# Sequence changes in a minibinder against a short chain dehydrogenase

The starting design was a 78-residue minibinder that laid its first helix and first strand against a short chain dehydrogenase. All structures and binding outcomes described here were computed, not measured.

Target sequence: MRAQRSGRIVNIGSRAGLGPDAGSSIYNASKYALEGITGALALELAPFGIQATVIEPGVFRTDFLDSSSLAQTASSITDYDDGPAGREHREWIEQNNHLQLGDPVKGAALIYEAVTTDPMPPRLPMGRDAVEVLEQRAVDDVAALAPWRERSLATAAD

Starting design: GERERILAVLARLLEINARAEPGETVSAVFLPDGRVIPARTPDGGIVPDDDDIERAPRASDVESVDARGRVYVRPDAQ

Structure prediction before any mutation:
């Protein structure tokens, strides 16, 4: 990779690396660390023509359980099929899956577009929630700095 | 084709990431010849060594990726 001056690293992060969520401090910390790791890799590898990015998905639909936990999935289906509460719960999940969650197929297509683009974006939020967090943090951080900016700069050595 | 296989790998990695434990990182390294090295690491993405690159499958040969990020190659590719 380095000798060829090409190659692209894609780390899959989370919206949780863009802004904290109450009650998820360890998960947030791990995804925040990934933002820093990926940024450092990008700087270190740029002289070799190697690019790195972090993908920042918001809440995404997962069909993973159906393929990797078939016995548990079958049990869950049976539980939900036997009563009106189970049917209502299944319908709620399906409806909200479509309306609130990101689509892994669409997410994959966006990542593929990014890795075939030169340059890759240095970070790539996916989903409305992730995009809005990134945009709002940028605005809020600059605004919060403003009243402190000169005092912060005054700590520089002469 | 190869694009469709890459998209399938990426979609699978997004699904794996949705269930990853704190501290686990799901990643992929794209090589210039179209090969893809999916990974699941505690410290972020990988920088593959020469052996990893030599052994990496082409995306078109990938059958599946399991929950740990392990790649299974189609039988007729070996």
């Amino acid at each position: 990779m380095r000798a060829q001056r090409s190659g692209r690293i894609v780390n899959i992060g989370s919206r949780a690396g863009l802004g904290p969520d109450a009650g998820s401090s360890i998960y947030n910390a791990s995804k925040y660390a990934l933002e820093g790791i990926t940024g450092a890799l990008a700087l270190e590898l740029a002289p070799f023509g190697i690019q790195a990015t972090v993908i920042e998905p918001g809440v995404f639909r997962t069909d993973f359980l159906d393929s990797s936990s078939l016995a548990q999935t079958a049990s869950s289906i049976t539980d939900y099929d036997d009563g009106p509460a189970g049917r209502e719960h299944r319908e709620w999940i399906e409806q909200n899956n479509h309306l609130q969650l990101g689509d892994p197929v669409k997410g994959a297509a966006l990542i593929y577009e990014a890795v075939t683009t030169d340059p890759m974006p240095p970070r790539l939020p996916m989903g409305r929630d992730a995009v809005e967090v990134l945009e709002q943090r940028a605005v809020d951080d600059v605004a919060a700095l403003a009243p402190w900016r000169e005092r912060s700069l005054a700590t520089a050595a002469d | 084709g190869e694009r469709e296989r890459i998209l399938a790998v990426l979609a699978r990695l997004l699904e794996i990431n949705a269930r990853a434990e704190p501290g686990e990182t799901v990643s992929a390294v794209f090589l210039p010849d179209g090969r893809v090295i999916p990974a699941r690491t505690p410290d972020g993405g990988i920088v593959p060594d020469d052996d990893d690159i030599e052994r990496a499958p082409r995306a078109s040969d990938v059958e599946s990726v399991d929950a740990r990020g392990r790649v299974y190659v189609r039988p007729d590719a070996q």

The helix rested L7, L10 and L14 on a hydrophobic patch that included target A108, I111 and Y112. On the strand, V26, A28 and F30 formed backbone hydrogen bonds with target I12, V10 and R8, respectively. Each mutant was compared with its parent, the best design up to that point. Residues belong to the binder unless marked as the target's.

## L13E, L14H and I16Y

The first mutant changed L to E at position 13, L to H at 14 and I to Y at 16, all in the helix. L14 had nestled among target I12, P104, G107, I111 and M126, while the others made little or no contact. The mutant will presumably bind far more weakly than the parent. No reliable pose emerged, possibly because polar groups suited this greasy site poorly.

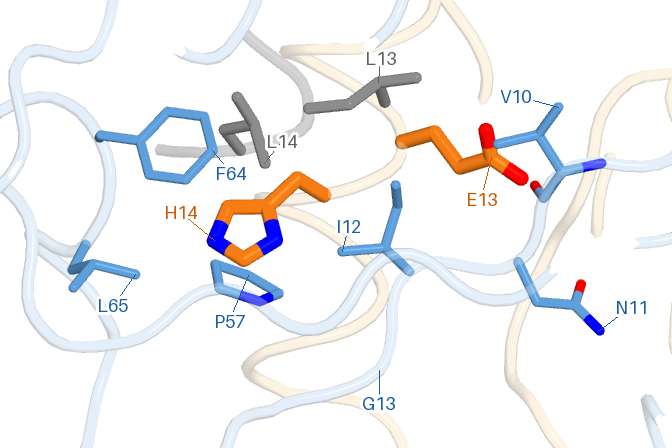
L14H and L13E near target I12 and P57, with old side chains gray, new ones orange and target residues blue. Dashes in these pictures mark polar contacts in a single prediction; some don't hold up in repeat predictions, and the text doesn't count them.

## V9I, A18P and I46V

The changes were V to I at position 9, A to P at 18 and I to V at 46. Helix residue A18 had grazed target T62, loop residue I46 had grazed target I9, and V9 had no partner. The predicted hold was firmer, and this mutant became the parent. L14 gained contact with target P57, but the new side chains' marginal contacts did not explain the improvement.

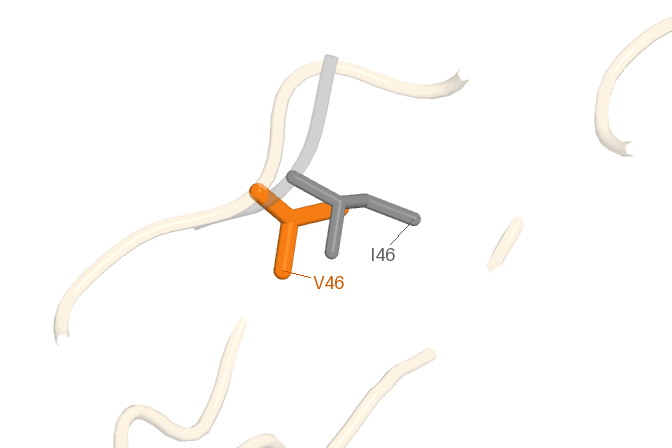
I46V, with no target residue close enough to draw.

## L10D, E15D and R19F

The helix received L to D at position 10, E to D at 15 and R to F at 19. L10 had lain against target A108, I111 and Y112, and E15 against target T62 and F64, while R19 was free. The design ended up a far weaker predicted binder and could not be placed reliably. Burying a carboxylate at position 10 was a plausible cause.

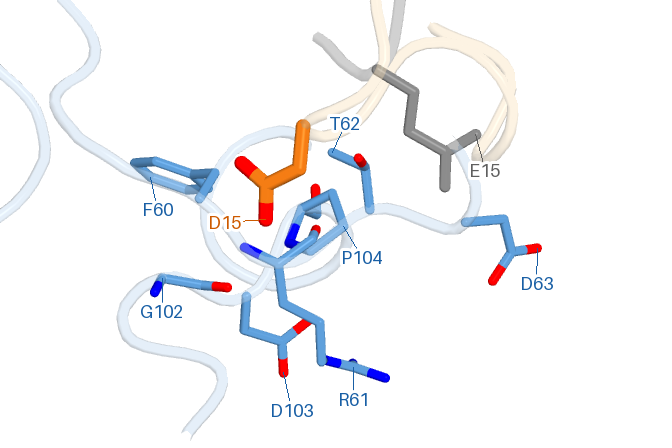
E15D overlaid on the parent's pose, near target R61, T62 and D63.

## R19E, V26L and S27T

This mutant combined R to E at position 19, V to L at 26 and S to T at 27. Strand residues V26 and S27 had touched target I12 and N11, respectively, and R19 had no steady partner. Expected binding was on par with the parent, which was retained. L26 preserved the backbone pairing and T27 hydrogen-bonded to target N11, suggesting tolerance for conservative changes.

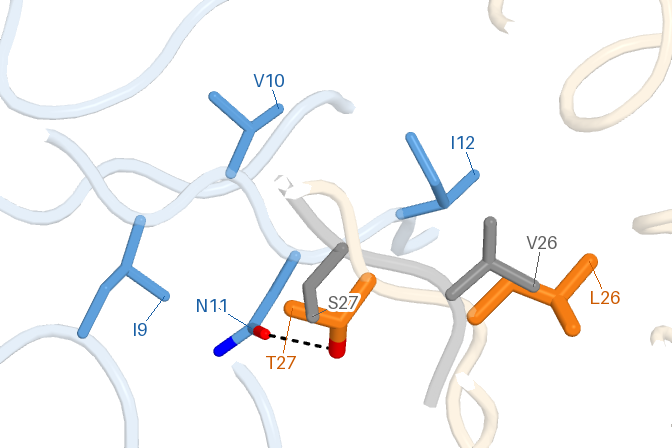
V26L and S27T beside target N11 and I12.

## R3V and I6Y

R to V at position 3 and I to Y at 6 replaced two helix residues that leaned on target Y112. Judged against the parent, the modelled hold was looser. Both replacements still met that ring, so the contacts left the loss unexplained.

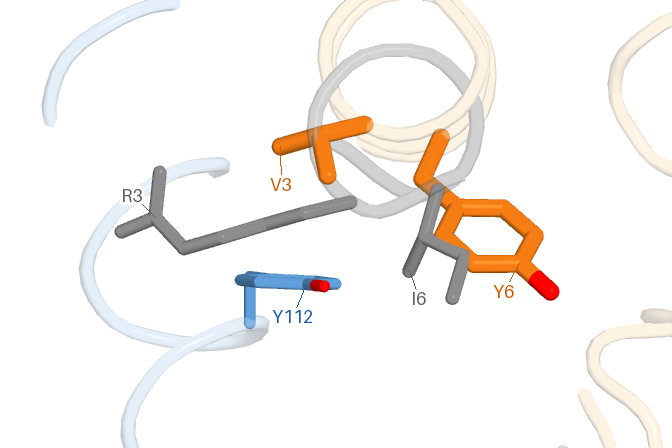
R3V and I6Y beside target Y112.

## G1S and E4D

G to S at position 1 and E to D at 4 altered N-terminal residues with no stable target contact. The mutant was predicted to bind much like the parent and was not kept. Neither new residue engaged the target.

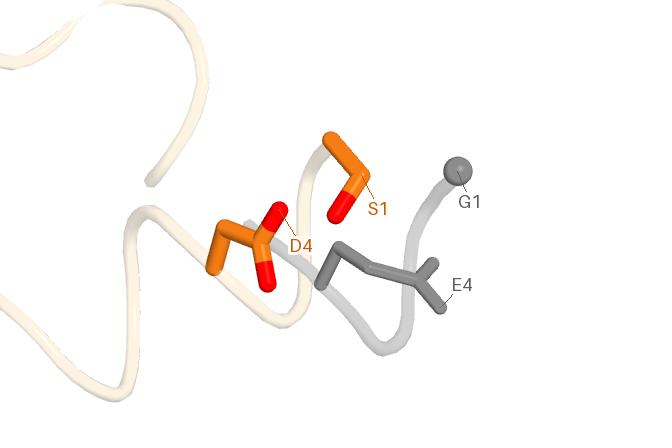
E4D and G1S, with no target residue in drawing range.

## T25D, V26W and A28F

The strand received T to D at position 25, V to W at 26 and A to F at 28. T25 had touched target N11 and L34, and the other two had paired with the target strand. Far weaker binding was predicted. The binder shifted, F28 replaced residue 26 against the side chain of target I12, and L10 lost target Y112. Backbone pairing survived, but the two aromatic groups probably crowded the interface.

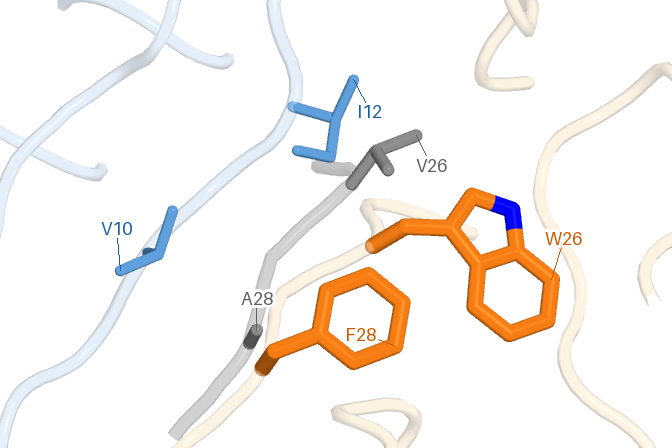
A28F and V26W near target V10 and I12, with the parent overlaid on the new pose.

## L10W, G23N and V29Q

Next came L to W at position 10, G to N at 23 and V to Q at 29. L10 had occupied the hydrophobic patch, G23 had brushed target S30, and V29 had skimmed target M1, R8 and I9. The computed hold was far looser, with no dependable pose. Tryptophan may have been too large, although its effect was not isolated.

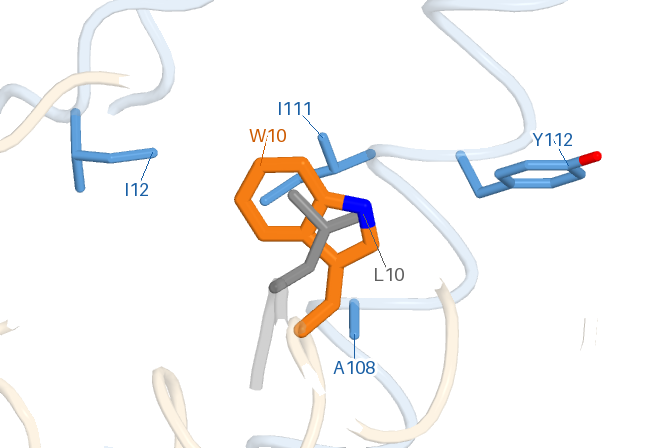
L10W overlaid on the parent's pose, near target A108, I111 and Y112.

## I16V, E24I and V47I

This mutant carried I to V at position 16, E to I at 24 and V to I at 47. Only loop residue V47 had made a substantial contact, with target L41. The result was a weaker predicted binder. I47 additionally reached target L45 and E15 lost target T62, but no clear cause emerged.

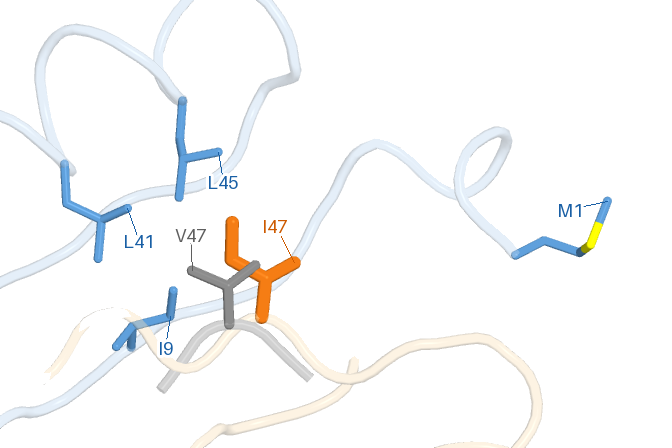
V47I near target L41 and L45.

## E4D, V29Y and G45E

The changes were E to D at position 4, V to Y at 29 and G to E at 45. Only V29 had touched the target, lightly. Stronger binding was predicted, and the mutant became the parent. Y29 lay against target G7 and I9, E45 met target L41, and S27 hydrogen-bonded to target N11. The added packing probably mattered more than D4, which had appeared neutral earlier.

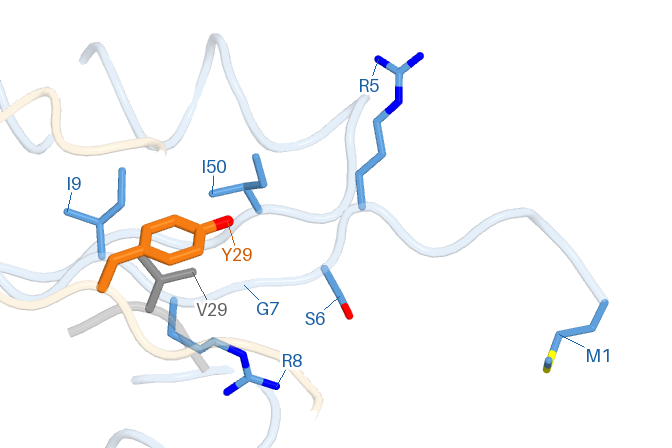
V29Y near target G7, R8 and I9.

## R5V, L7F and E24W

R to V at position 5 accompanied L to F at 7 and E to W at 24. L7 had contacted target A108 and Y112, E24 had grazed target K31, and R5 was free. Against the parent, the modelled hold was far looser. The binder moved, with F7 meeting target A109 and Y112, perhaps because the ring did not fit the leucine's space.

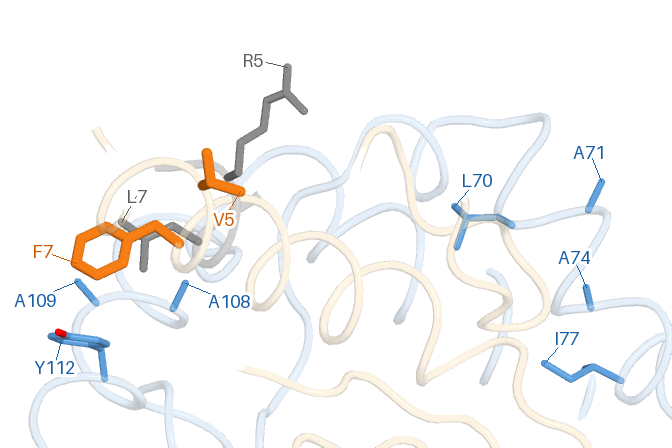
L7F and R5V, with target A74, A108, A109 and Y112.

## Y29N and G44I

Y to N at position 29 and G to I at 44 replaced the ring on target G7 and I9 and a loop glycine whose backbone hydrogen-bonded to target N11. The design ended up a far weaker predicted binder. The pose moved and both interactions were lost. Asparagine offers less packing surface, and isoleucine may have distorted the loop.

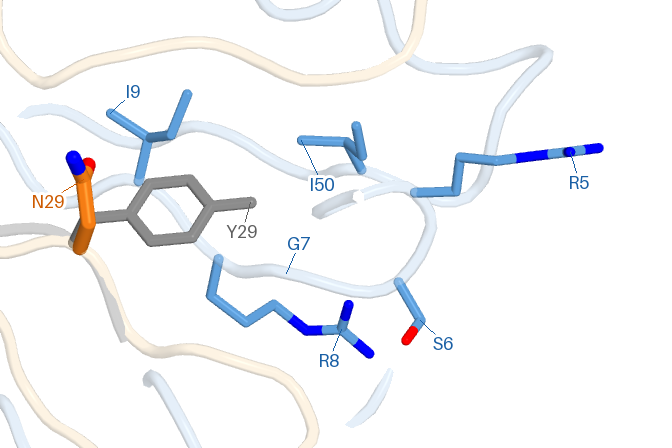
Y29N near target G7, R8 and I9.

## I9W, L14M and A28M

This mutant changed I to W at position 9, L to M at 14 and A to M at 28. I9 had been free, L14 had filled its hydrophobic site, and A28 had paired with target V10. Binding will presumably be far weaker than the parent's. M14 gained target F60 but lost target I12 and G107, while M28 pressed on target V10 and I12. The longer side chains may have disturbed the fit between helix and strand.

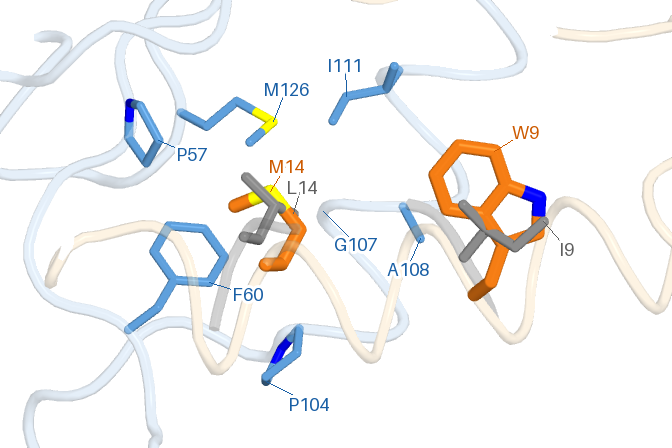
L14M and I9W, with target P57, F60, I111 and M126.

## R19E and D43A

R to E at position 19 and D to A at 43 altered a helix residue that grazed target T62 and a loop residue that grazed target L34 and I37. The predicted hold was firmer, making this the parent. E19 rested on target F64, and A43 stayed near target I37. Since E19 had appeared in an earlier neutral mutant, removing a charge beside hydrophobic residues was a plausible, unproven explanation.

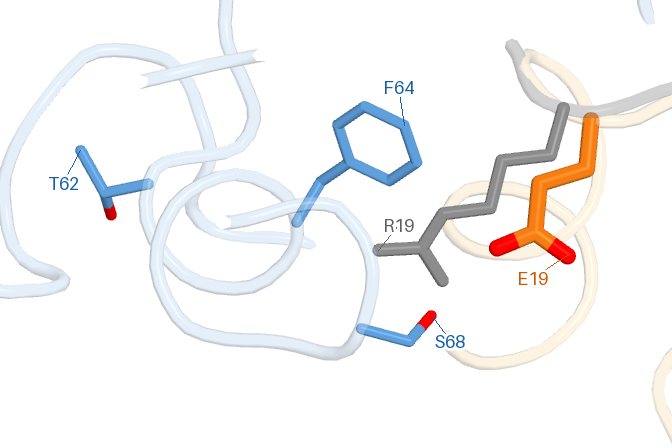
R19E near target T62, F64 and S68.

## N17F, E19D and P22V

The changes were N to F at position 17, E to D at 19 and P to V at 22. N17 had hydrogen-bonded to target G13 and K31, while E19 and P22 had touched target F64 and I26, respectively. The mutant was predicted to bind like the parent, which was retained. D19 lost its contact, but F17 lay against target I12 and P57, and T25 hydrogen-bonded to the target I12 backbone, perhaps offsetting the lost bonds.

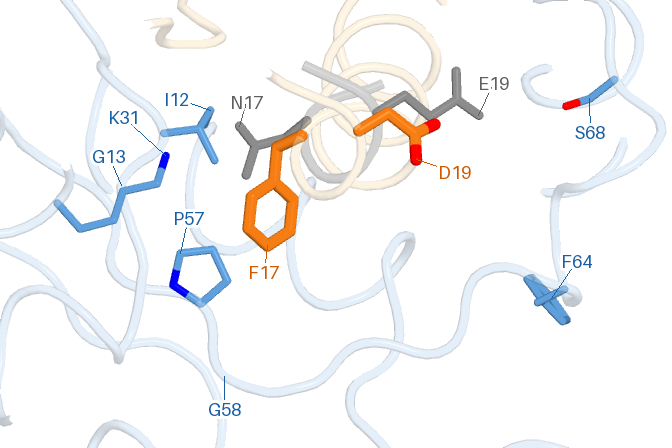
N17F and E19D, with target I12, K31, P57 and F64.

## P22Y and F30W

P to Y at position 22 and F to W at 30 enlarged a loop residue on target I26 and a strand residue on target V10 and V115. Weaker binding was predicted. Y22 added target Y27, while W30 traded target V10 for target R8 and Y112, possibly a poorer fit.

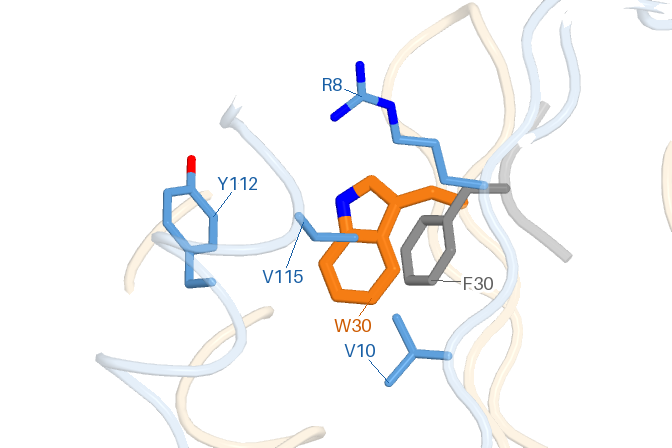
F30W among target R8, V10, Y112 and V115.

## G23N, A28Y and Y29Q

This mutant combined G to N at position 23, A to Y at 28 and Y to Q at 29. G23 had brushed target S30, A28 had paired with target V10, and Y29 had covered target G7 and I9. The computed hold was far looser, and no reliable pose was found. Bulk at position 28 and loss of the ring at 29 may both have contributed.

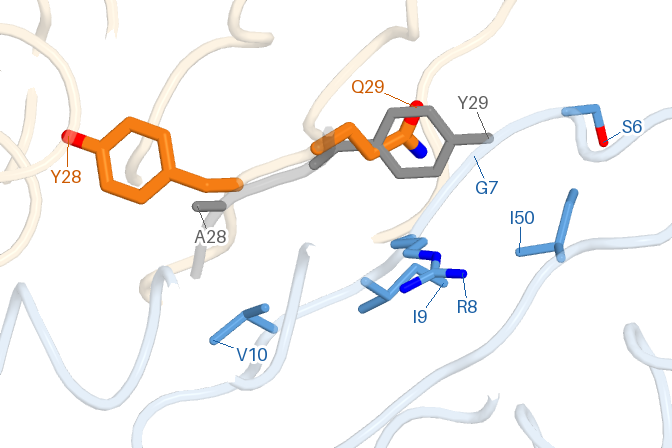
Y29Q and A28Y overlaid on the parent's pose, near target G7, I9 and V10.

## The final design and the target's preferences

The best design carried E4D, V9I, A18P, R19E, V29Y, D43A, G45E and I46V. It was predicted to bind far better than the start, with a confidently modelled interface.

Final design: GERDRILAILARLLEINPEAEPGETVSAYFLPDGRVIPARTPAGEVVPDDDDIERAPRASDVESVDARGRVYVRPDAQ

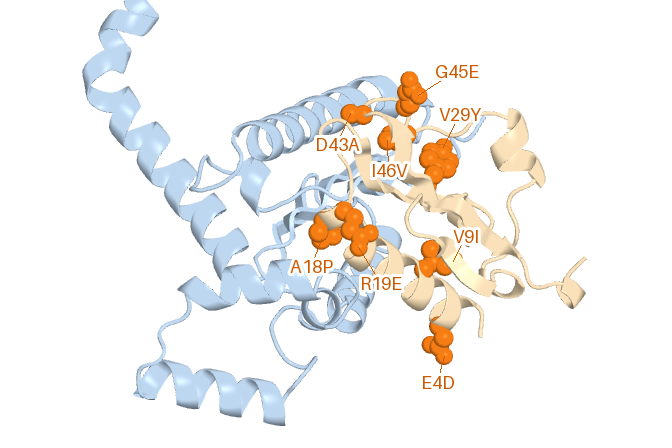
The final complex, with the target pale blue, the binder pale orange and changed side chains as orange spheres.

The predictions favored leucines at helix positions 7, 10 and 14, facing the hydrophobic surface around target A108 and I111, with R3 and I6 on target Y112. Along the paired strand, they favored an aliphatic residue at 26, a small alanine at 28, tyrosine at 29 and phenylalanine at 30. The best loop combined A43, G44 and E45, while position 17 appeared to accept either hydrogen bonding or aromatic packing.

The predictions argued against polar or oversized replacements for the three leucines, bulk at 28 and polar amides at 29. Because every mutant carried several changes, these single-position preferences remain inferences.